The target is an SHS2 domain-containing protein from Actinomadura viridis, possibly just one domain of it. Its binding site is an exposed strand edge, flanked by an alanine-rich helix face and loops bearing acidic residues and histidine.

Target sequence: MPHTADLRIEAWAPTLEGCVVETVRAMVAAFADLSGAAPAGTRVIDSAAGDAEGHVLNVLEEVIYLMDTAGELPRDVVVRRTPGGLRAECAMAGVADAVLIGAVPKAVSYHELSMTGRDDGWHGSVTLDV

Starting 64-residue minibinder: DRDRDRDRRDFRDALRQFKYRFSREVLRNLNGFALLTRDGFVIIIFDDGQVFIFRYRDNRLRRL

Co-folded model of the target and the binder:
């Protein structure tokens, strides 16, 4: 059985929305440098979930999906609350224009996934299968 | 997997040592993230563009 590799993300921000943004930024930064990449338009990710972990999972999995199916990665993300949950508004760049600097994530692991609001702000912990 | 369990403990300890080096006021007021790899690198990026790269080895963080 082949071993899967893990990459761990720890993220923090004063709000849930900001912490989700930071998890997206972390995932991309782990494997891609987009600083020289041209814009590839915009994508919107709508997430409905019963908890904060579900929102993070929804958003990160959709980013992986867009990479796999459309060849795009977000170079910039803003997240806001909506009546249905959260919305991530992503300025995209083409993967073909990216410099790959790490192992490409395959999936978000459910193991030890957490998004917690505390007195010092929101904290996220995410494990990626790479 | 025992290797995964050890790696998880190492990641938590590395993050704890990192947080000890920064005041709670800084961490509360400056968004960011840390990437923790299995080979012991810890890369920390704040929204203001600051980047810190550490090696976690032998229970210690050492700045690169």
């Amino acid at each position: 059985m082949p071993h899967t590799a893990d990459l761990r993300i720890e993220a923090w921000a004063p709000t849930l929305e900001g912490c989700v943004v930071e998890t997206v930024r972390a995932m991309v930064a782990a494997f891609a440098d987009l600083s020289g990449a041209a814009p590839a338009g915009t994508r919107v990710i709508d997430s409905a979930a019963g908890d904060a972990e579900g929102h993070v999972l929804n958003v990160l999995e959709e980013v992986i999906y867009l990479m796999d199916t459309a060849g795009e990665l977000p170079r910039d993300v803003v997240v806001r609350r909506t009546p249905g949950g959260l919305r991530a508004e992503c300025a995209m760049a083409g993967v073909a224009d990216a410099v790959l600097i790490g192992a490409v994530p395959k999936a978000v692991s459910y193991h030890e996934l957490s998004m917690t609001g505390r007195d010092d702000g929101w904290h996220g912990s995410v494990t990626l299968d790479v | 997997d025992r290797d995964r369990d050890r790696d998880r403990r190492d990641f938590r300890d590395a993050l704890r040592q990192f947080k000890y080096r920064f005041s709670r006021e800084v961490l509360r007021n400056l968004n960011g993230f840390a990437l923790l790899t299995r080979d012991g690198f810890v890369i920390i990026i704040f929204d203001d563009g600051q980047v810190f790269i550490f090696r976690y080895r032998d229970n210690r963080l050492r700045r690169l």

Binder Gly32, Ala34 and Leu36, on the first strand, form backbone hydrogen bonds with target Trp12, Glu10 and Arg8, while the binder's helix lies across those target side chains. All structures and outcomes here are computed rather than measured, with each effect inferred by comparing predicted interfaces. Edits are always to the binder and are made on the template, the best design so far.

How would Phe11Tyr + Leu27Trp + Phe33Ile + Leu35Phe change the interaction with the target? It is predicted to weaken it greatly. In the template, helix residues Phe11 and Leu27 rest on target Arg8 and Trp12, while strand residues Phe33 and Leu35 cover target Ala26 and Ala29. The edited binder has no reliable placement, so the loss cannot be traced to any one edit.

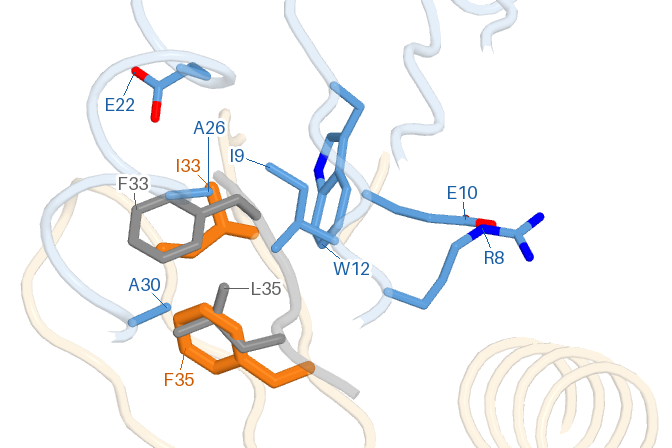
Phe33Ile + Leu35Phe near target Ile9, Ala26 and Ala30, with old side chains gray, new ones orange and target residues blue. Throughout, dashed lines are the polar contacts of just the one model drawn; the discussion ignores those that don't recur across predictions.

In the model, does Leu35Phe + Leu36Trp tighten or loosen the complex? It loosens it. Binder Phe35 keeps leucine's contacts with target Ala29 and Ala30 but loses Ala26. Binder Trp36 only grazes target Leu7 and Arg8, giving up the backbone hydrogen bond to Arg8. Together, the two larger side chains may keep this end of the strand from seating.

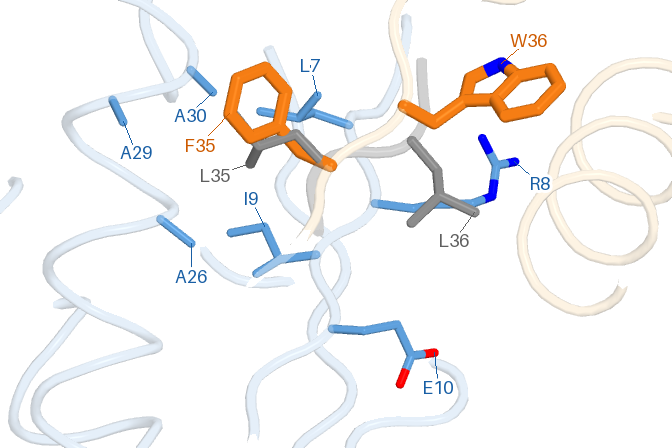
Leu35Phe + Leu36Trp beside target Leu7, Arg8, Ala29 and Ala30.

Should Arg8Ala + Gly32Ile + Ala34Val + Leu35Ala be considered a gain-of-binding design? No, predicted binding falls sharply, and no dependable complex emerges. In the template, binder Arg8 forms a salt bridge with target Glu112, and binder Leu35 covers the target helix. Alanines would shorten both reaches, while branched side chains at binder 32 and 34 might crowd the paired strands.

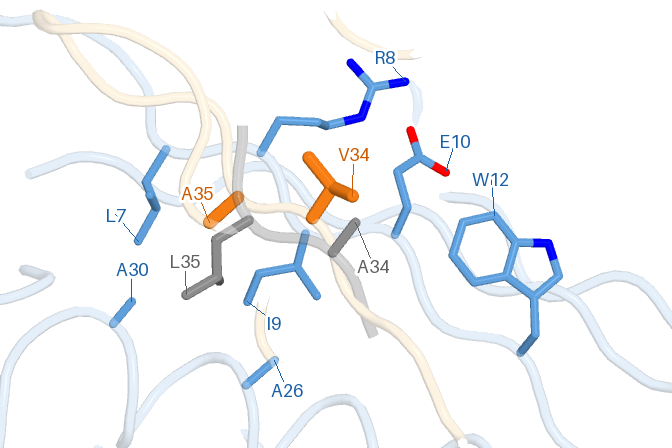
Leu35Ala + Ala34Val near target Glu10, Trp12, Ala26 and Ala30.

What is the predicted verdict on Leu30Val + Phe33His: tighter, looser or the same binding? Much looser, with the binder's position left uncertain. The template's loop residue Leu30 makes a backbone hydrogen bond to target Trp12, and its Phe33 lies against target Ala11, Arg25, Ala26 and Ala29. A smaller, polar histidine plausibly suits that largely nonpolar patch less well, though valine may contribute.

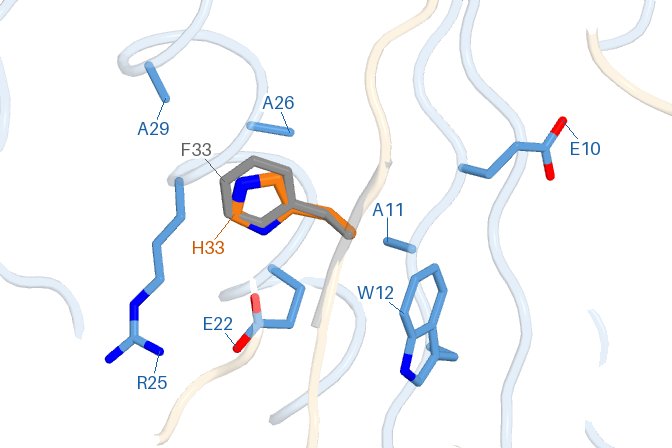
Phe33His among target Ala11, Arg25, Ala26 and Ala29.

Does Asn31Pro + Arg38Tyr damage the interface? No, predicted binding benefits, and this design becomes the template. Both loop positions keep their partners: binder 31 touches target Ala13 and Glu22, and binder 38 touches target Ala5. Elsewhere, binder Arg28 gains a hydrogen bond to the backbone of target Asp119, and binder Ala34 now meets target Trp12. Proline may steady the loop entering the strand, but its effect cannot be separated from tyrosine's.

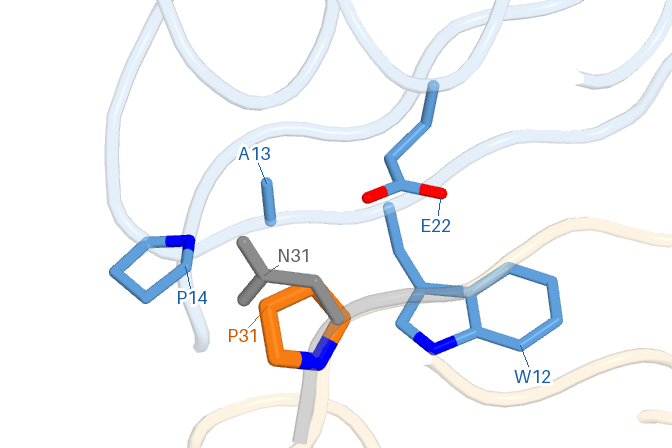
Asn31Pro beside target Trp12, Ala13, Pro14 and Glu22.

Where does Phe11Glu + Ala34Val + Leu35Pro stand relative to the template? Far behind in predicted binding, with no trustworthy docking. Binder Phe11 had covered target Asp6, Leu7 and Arg8, and glutamate replaces its ring with a charge. Proline lacks an amide hydrogen and could distort the strand just where binder 34 pairs with target Glu10.

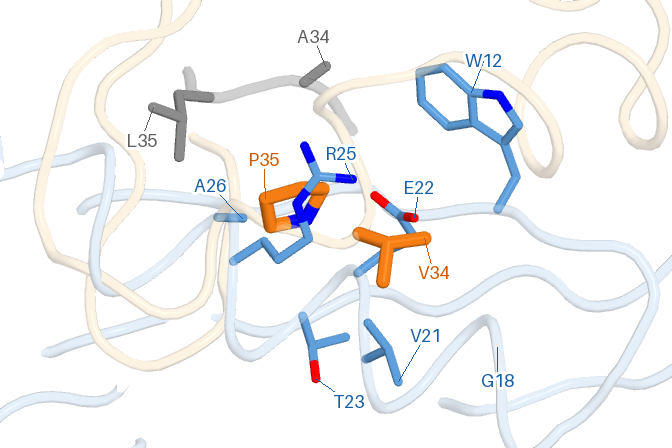
Leu35Pro + Ala34Val laid onto the template's pose, with target Trp12, Glu22, Arg25 and Ala26.

How would Pro31Asp + Asp47His change the modelled interaction? It would weaken it severely, leaving no clear binding arrangement. Aspartate puts a negative charge where binder Pro31 touched target Ala13 and Glu22, while histidine removes the carboxylate through which binder loop residue Asp47 paired with target Arg25. Added repulsion and lost attraction are both plausible causes.

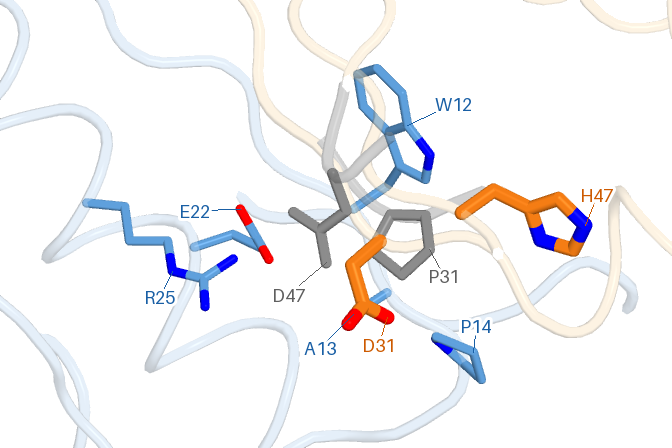
Pro31Asp + Asp47His near target Ala13, Glu22 and Arg25.

Does Leu30Phe + Leu35Tyr tighten or loosen the computed complex? It loosens it. Binder 30 retains its backbone bond to target Trp12. Binder Tyr35 hydrogen-bonds to the backbone of target Ala29 but leaves Ala26, and binder Tyr38 loses target Ala5. Phenylalanine at 35 also left target Ala26, suggesting that leucine fits this surface better than a ring does.

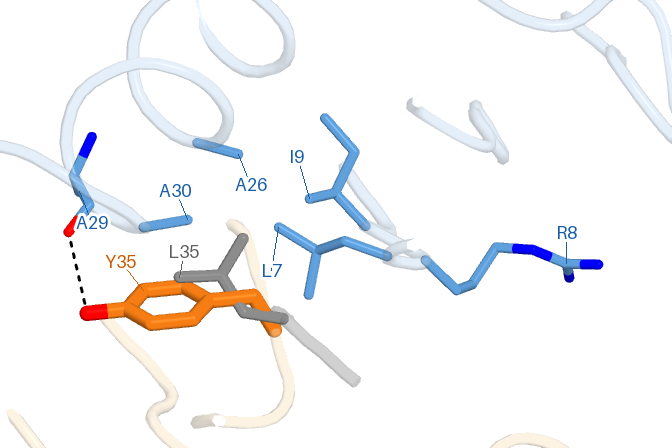
Leu35Tyr beside target Ala26, Ala29 and Ala30.

Should Arg6Ile + Arg28Leu + Leu30Val + Pro31Arg count as a gain in binding? No, a large loss is predicted, and the binder cannot be placed with confidence. Binder Arg6 had no consistent partner, but Arg28, on the same helix, engaged target Asp119 and Asp120, where leucine offers neither charge nor a side-chain hydrogen bond. The other two edits may reshape the loop beside target Trp12 and Ala13.

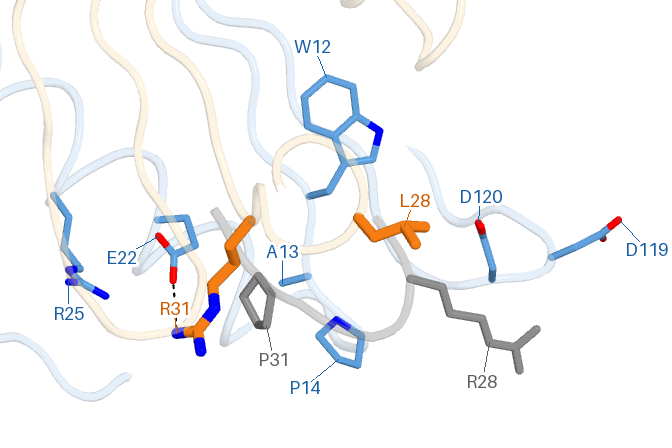
Pro31Arg + Arg28Leu near target Ala13, Glu22, Asp119 and Asp120.

Is binding with Arg8Tyr + Leu36Tyr expected to be tighter, looser or the same? Far looser. In this template, binder Arg8 forms a salt bridge with target Asp6 and a hydrogen bond with target His111, while binder Leu36 pairs with target Arg8. Tyrosine cannot supply that salt bridge, but without a credible structure the role of each new ring remains unknown.

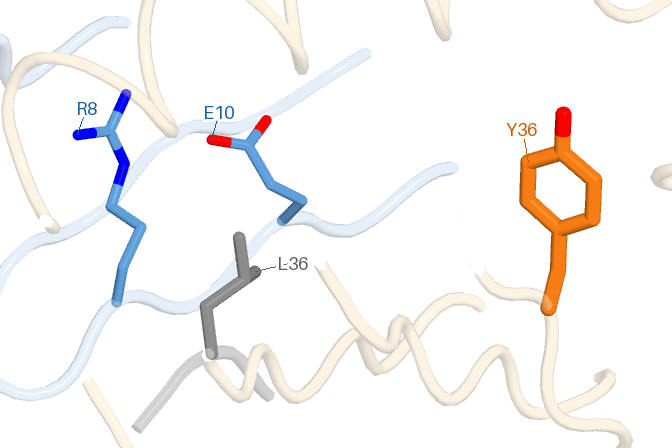
Leu36Tyr laid onto the template's pose, with target Arg8 and Glu10.

Can you tell whether Asp7Leu + Phe33Met damages the interface? Yes, predicted binding suffers. Binder helix position 7 makes no lasting target contact before or after. Binder Met33 still touches target Ala11, Arg25 and Ala26 but misses Ala29, and binder Arg28 loses its bond to target Asp119. A flexible chain probably covers the target helix less fully than a flat ring.

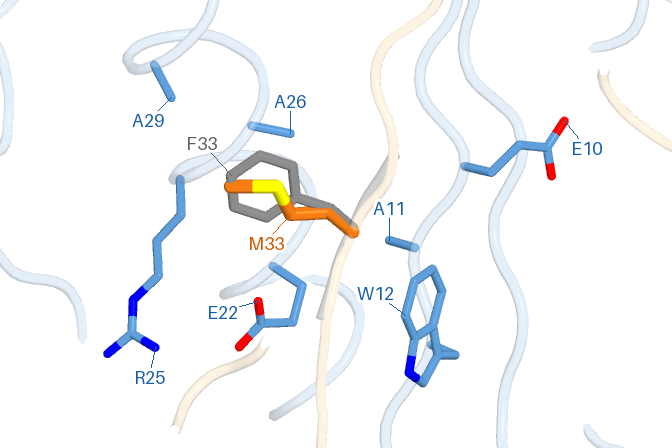
Phe33Met among target Ala11, Arg25, Ala26 and Ala29.

Where does Arg4Leu + Ala34Gly stand against the template in predicted binding? Far behind. Leucine at binder helix position 4 forfeits the salt bridge to target Asp6. Binder Gly34 keeps its backbone bond to target Glu10 but has no methyl group to lay against target Trp12. The binder shifts, and its Arg8 and Arg12 lose salt bridges too. Lost anchoring and a floppier strand could both contribute.

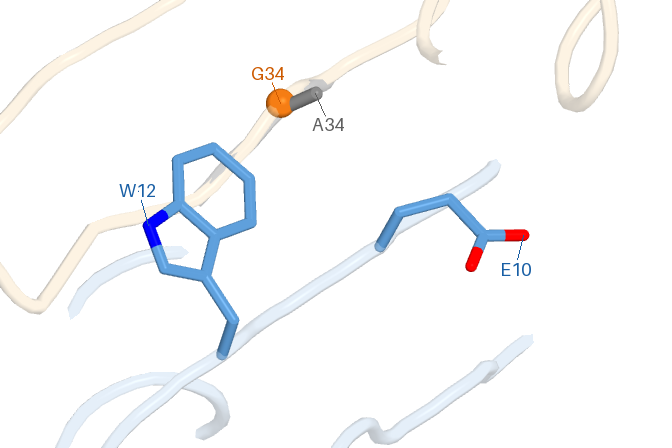
Ala34Gly beside target Glu10 and Trp12.

How would Leu15Ile + Leu27Lys + Leu36Phe change the interaction? It is predicted to strengthen it, and all three edits enter the template. Binder Phe36 preserves the backbone bond to target Arg8 and extends its packing to Glu10. On the binder's helix, Ile15 moves from target Glu10 to Arg8, while binder Phe18 and Lys19 pick up Glu10. Binder Lys27 leaves target Trp12 and only brushes Asp120. Fuller coverage of the target strand may outweigh the salt bridges lost at target Asp6.

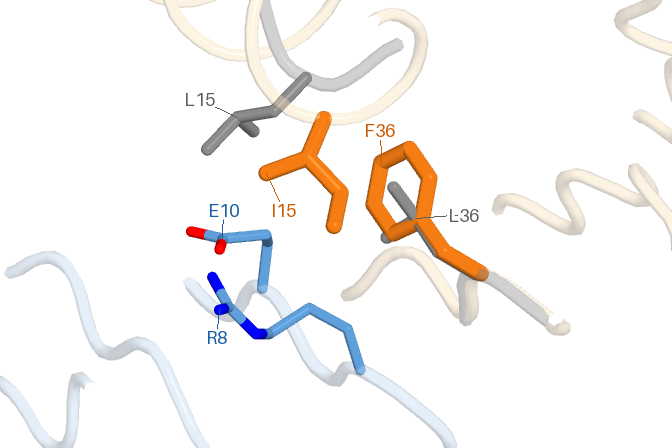
Leu36Phe + Leu15Ile beside target Arg8 and Glu10.

In the model, does Phe11Tyr + Gly32Ala + Ala34Tyr tighten or loosen the complex? It loosens it greatly. Binder 32 and 34 keep their backbone bonds, and both tyrosines reach target Glu10, with binder Tyr11 hydrogen-bonding to it. However, the binder moves: its Ile15 loses target Arg8, and its Phe18 loses target Glu10 and Trp12. Extra bulk on the strand may push the binder's helix away.

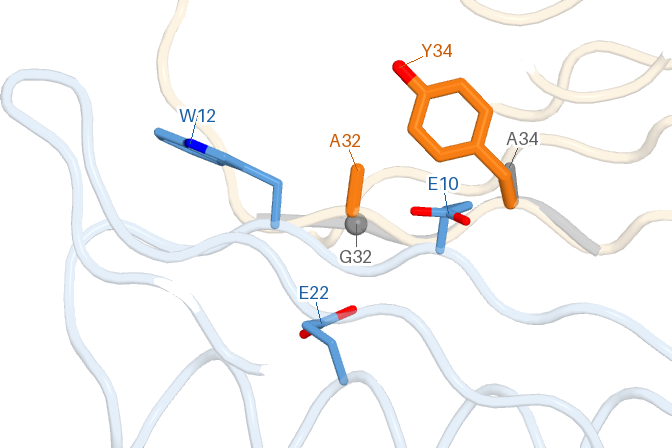
Ala34Tyr + Gly32Ala near target Glu10, Trp12 and Glu22.

Should Phe11Glu + Phe46Tyr + Asp47Ser be considered a gain-of-binding design? No, it loses predicted binding. Binder Phe11 lay on target Asp6 and Arg8, whereas glutamate scarcely reaches that arginine despite its opposite charge. Binder Ser47 gives up the salt bridge to target Arg25. On the binder's second strand, Tyr46 maintains contact with target Trp12, making the other two edits likelier causes.

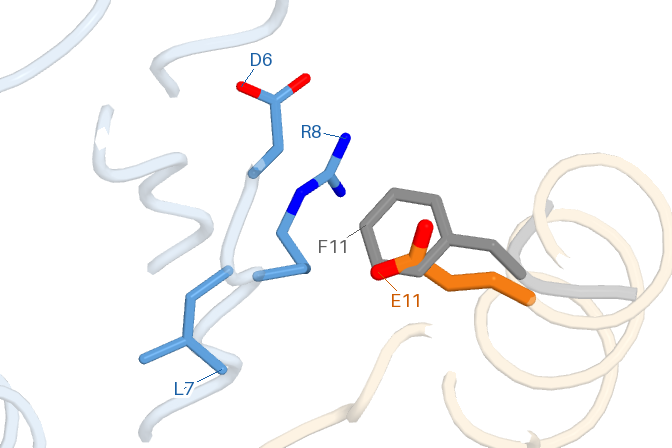
Phe11Glu beside target Asp6, Leu7 and Arg8.

What is the verdict on Phe11Trp + Lys19Asn: tighter, looser or the same? Predicted binding is tighter, so both edits are carried forward. Binder Trp11 stays on target Arg8 but leaves Asp6. Binder Asn19 drops lysine's salt bridge to target Glu10 and hydrogen bond to target Ser125, yet also removes a positive charge near target Arg8. Binder Arg24 gains a salt bridge with target Asp120. A broader ring and reduced repulsion may each help.

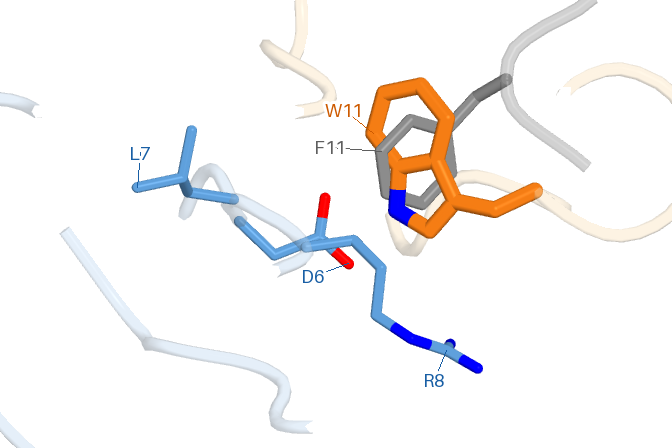
Phe11Trp beside target Asp6, Leu7 and Arg8.

Does Arg12Tyr + Val26Leu damage the interface? Yes, binding is expected to suffer. Neither binder helix position has a steady partner in the template; afterwards, Tyr12 merely skims target Pro2, His111 and Glu112, and binder Leu26 still has none. Other helix contacts rearrange, with binder Phe22 gaining target Trp12 and binder Arg24 losing target Asp120. These exchanges do not clearly explain the decline.

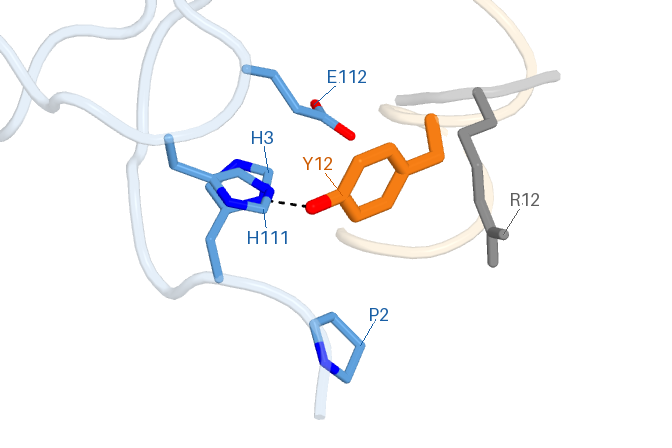
Arg12Tyr, with the old binder laid onto the new pose, near target Pro2, His3, His111 and Glu112.

Where does Arg12Tyr + Leu30Gly + Phe36Ile + Tyr38Glu stand relative to the template? Ahead in predicted binding, and all four edits are kept. Binder Glu38 retains contact with target Ala5 and adds a hydrogen bond to the backbone of target Asp6, despite their like charges. Binder Gly30 and Ile36 preserve their backbone bonds to target Trp12 and Arg8, although the ring's packing at 36 is gone, and binder Tyr12 again makes only glancing contact. Glycine may ease the turn and isoleucine favors strands, but no single edit can be credited.

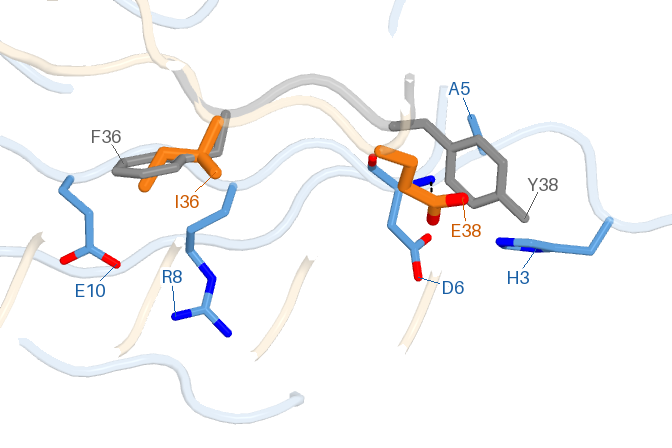
Phe36Ile + Tyr38Glu near target Ala5, Asp6, Arg8 and Glu10.

This last design is the best overall, with a confidently modelled interface and predicted binding far better than at the start. It carries Phe11Trp + Arg12Tyr + Leu15Ile + Lys19Asn + Leu27Lys + Leu30Gly + Asn31Pro + Leu36Ile + Arg38Glu.

Final sequence: DRDRDRDRRDWYDAIRQFNYRFSREVKRNGPGFALITEDGFVIIIFDDGQVFIFRYRDNRLRRL

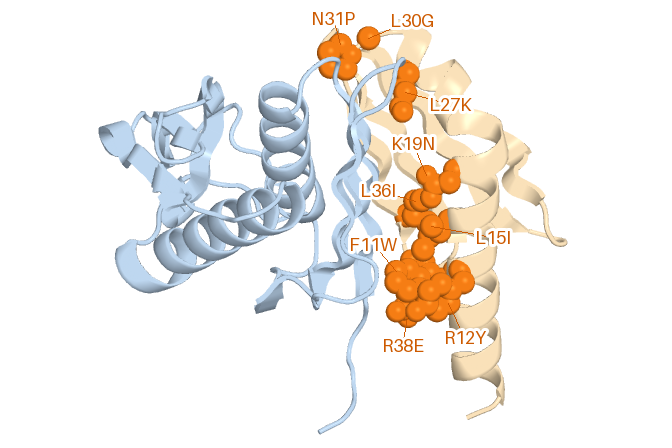
The final complex, with the target pale blue, the binder pale orange and side chains that differ from the start as orange spheres.

The predictions favor a binder strand whose positions 32, 34 and 36 pair with target Trp12, Glu10 and Arg8. Because edits always come in groups, individual preferences are inferences: glycine at binder 32, alanine at 34, and isoleucine, phenylalanine or leucine at 36, with Phe33 and Leu35 covering the target helix's alanines. In the binder's loops, they favor Gly30 and Pro31, Glu38 reaching the target backbone, and Asp47 opposite target Arg25. A large nonpolar ring at binder 11 suits target Arg8, while binder Phe18, Ile44 and Phe46 give target Trp12 a hydrophobic surround.

The predictions disfavor designs that enlarge binder 32, resize 34, replace Phe33 or Leu35, put tyrosine or glutamate at 11, put tyrosine or tryptophan at 36, add a charge at 31 or remove the one at 47. Above all, they favor keeping the strands paired and the binder's helix seated over them.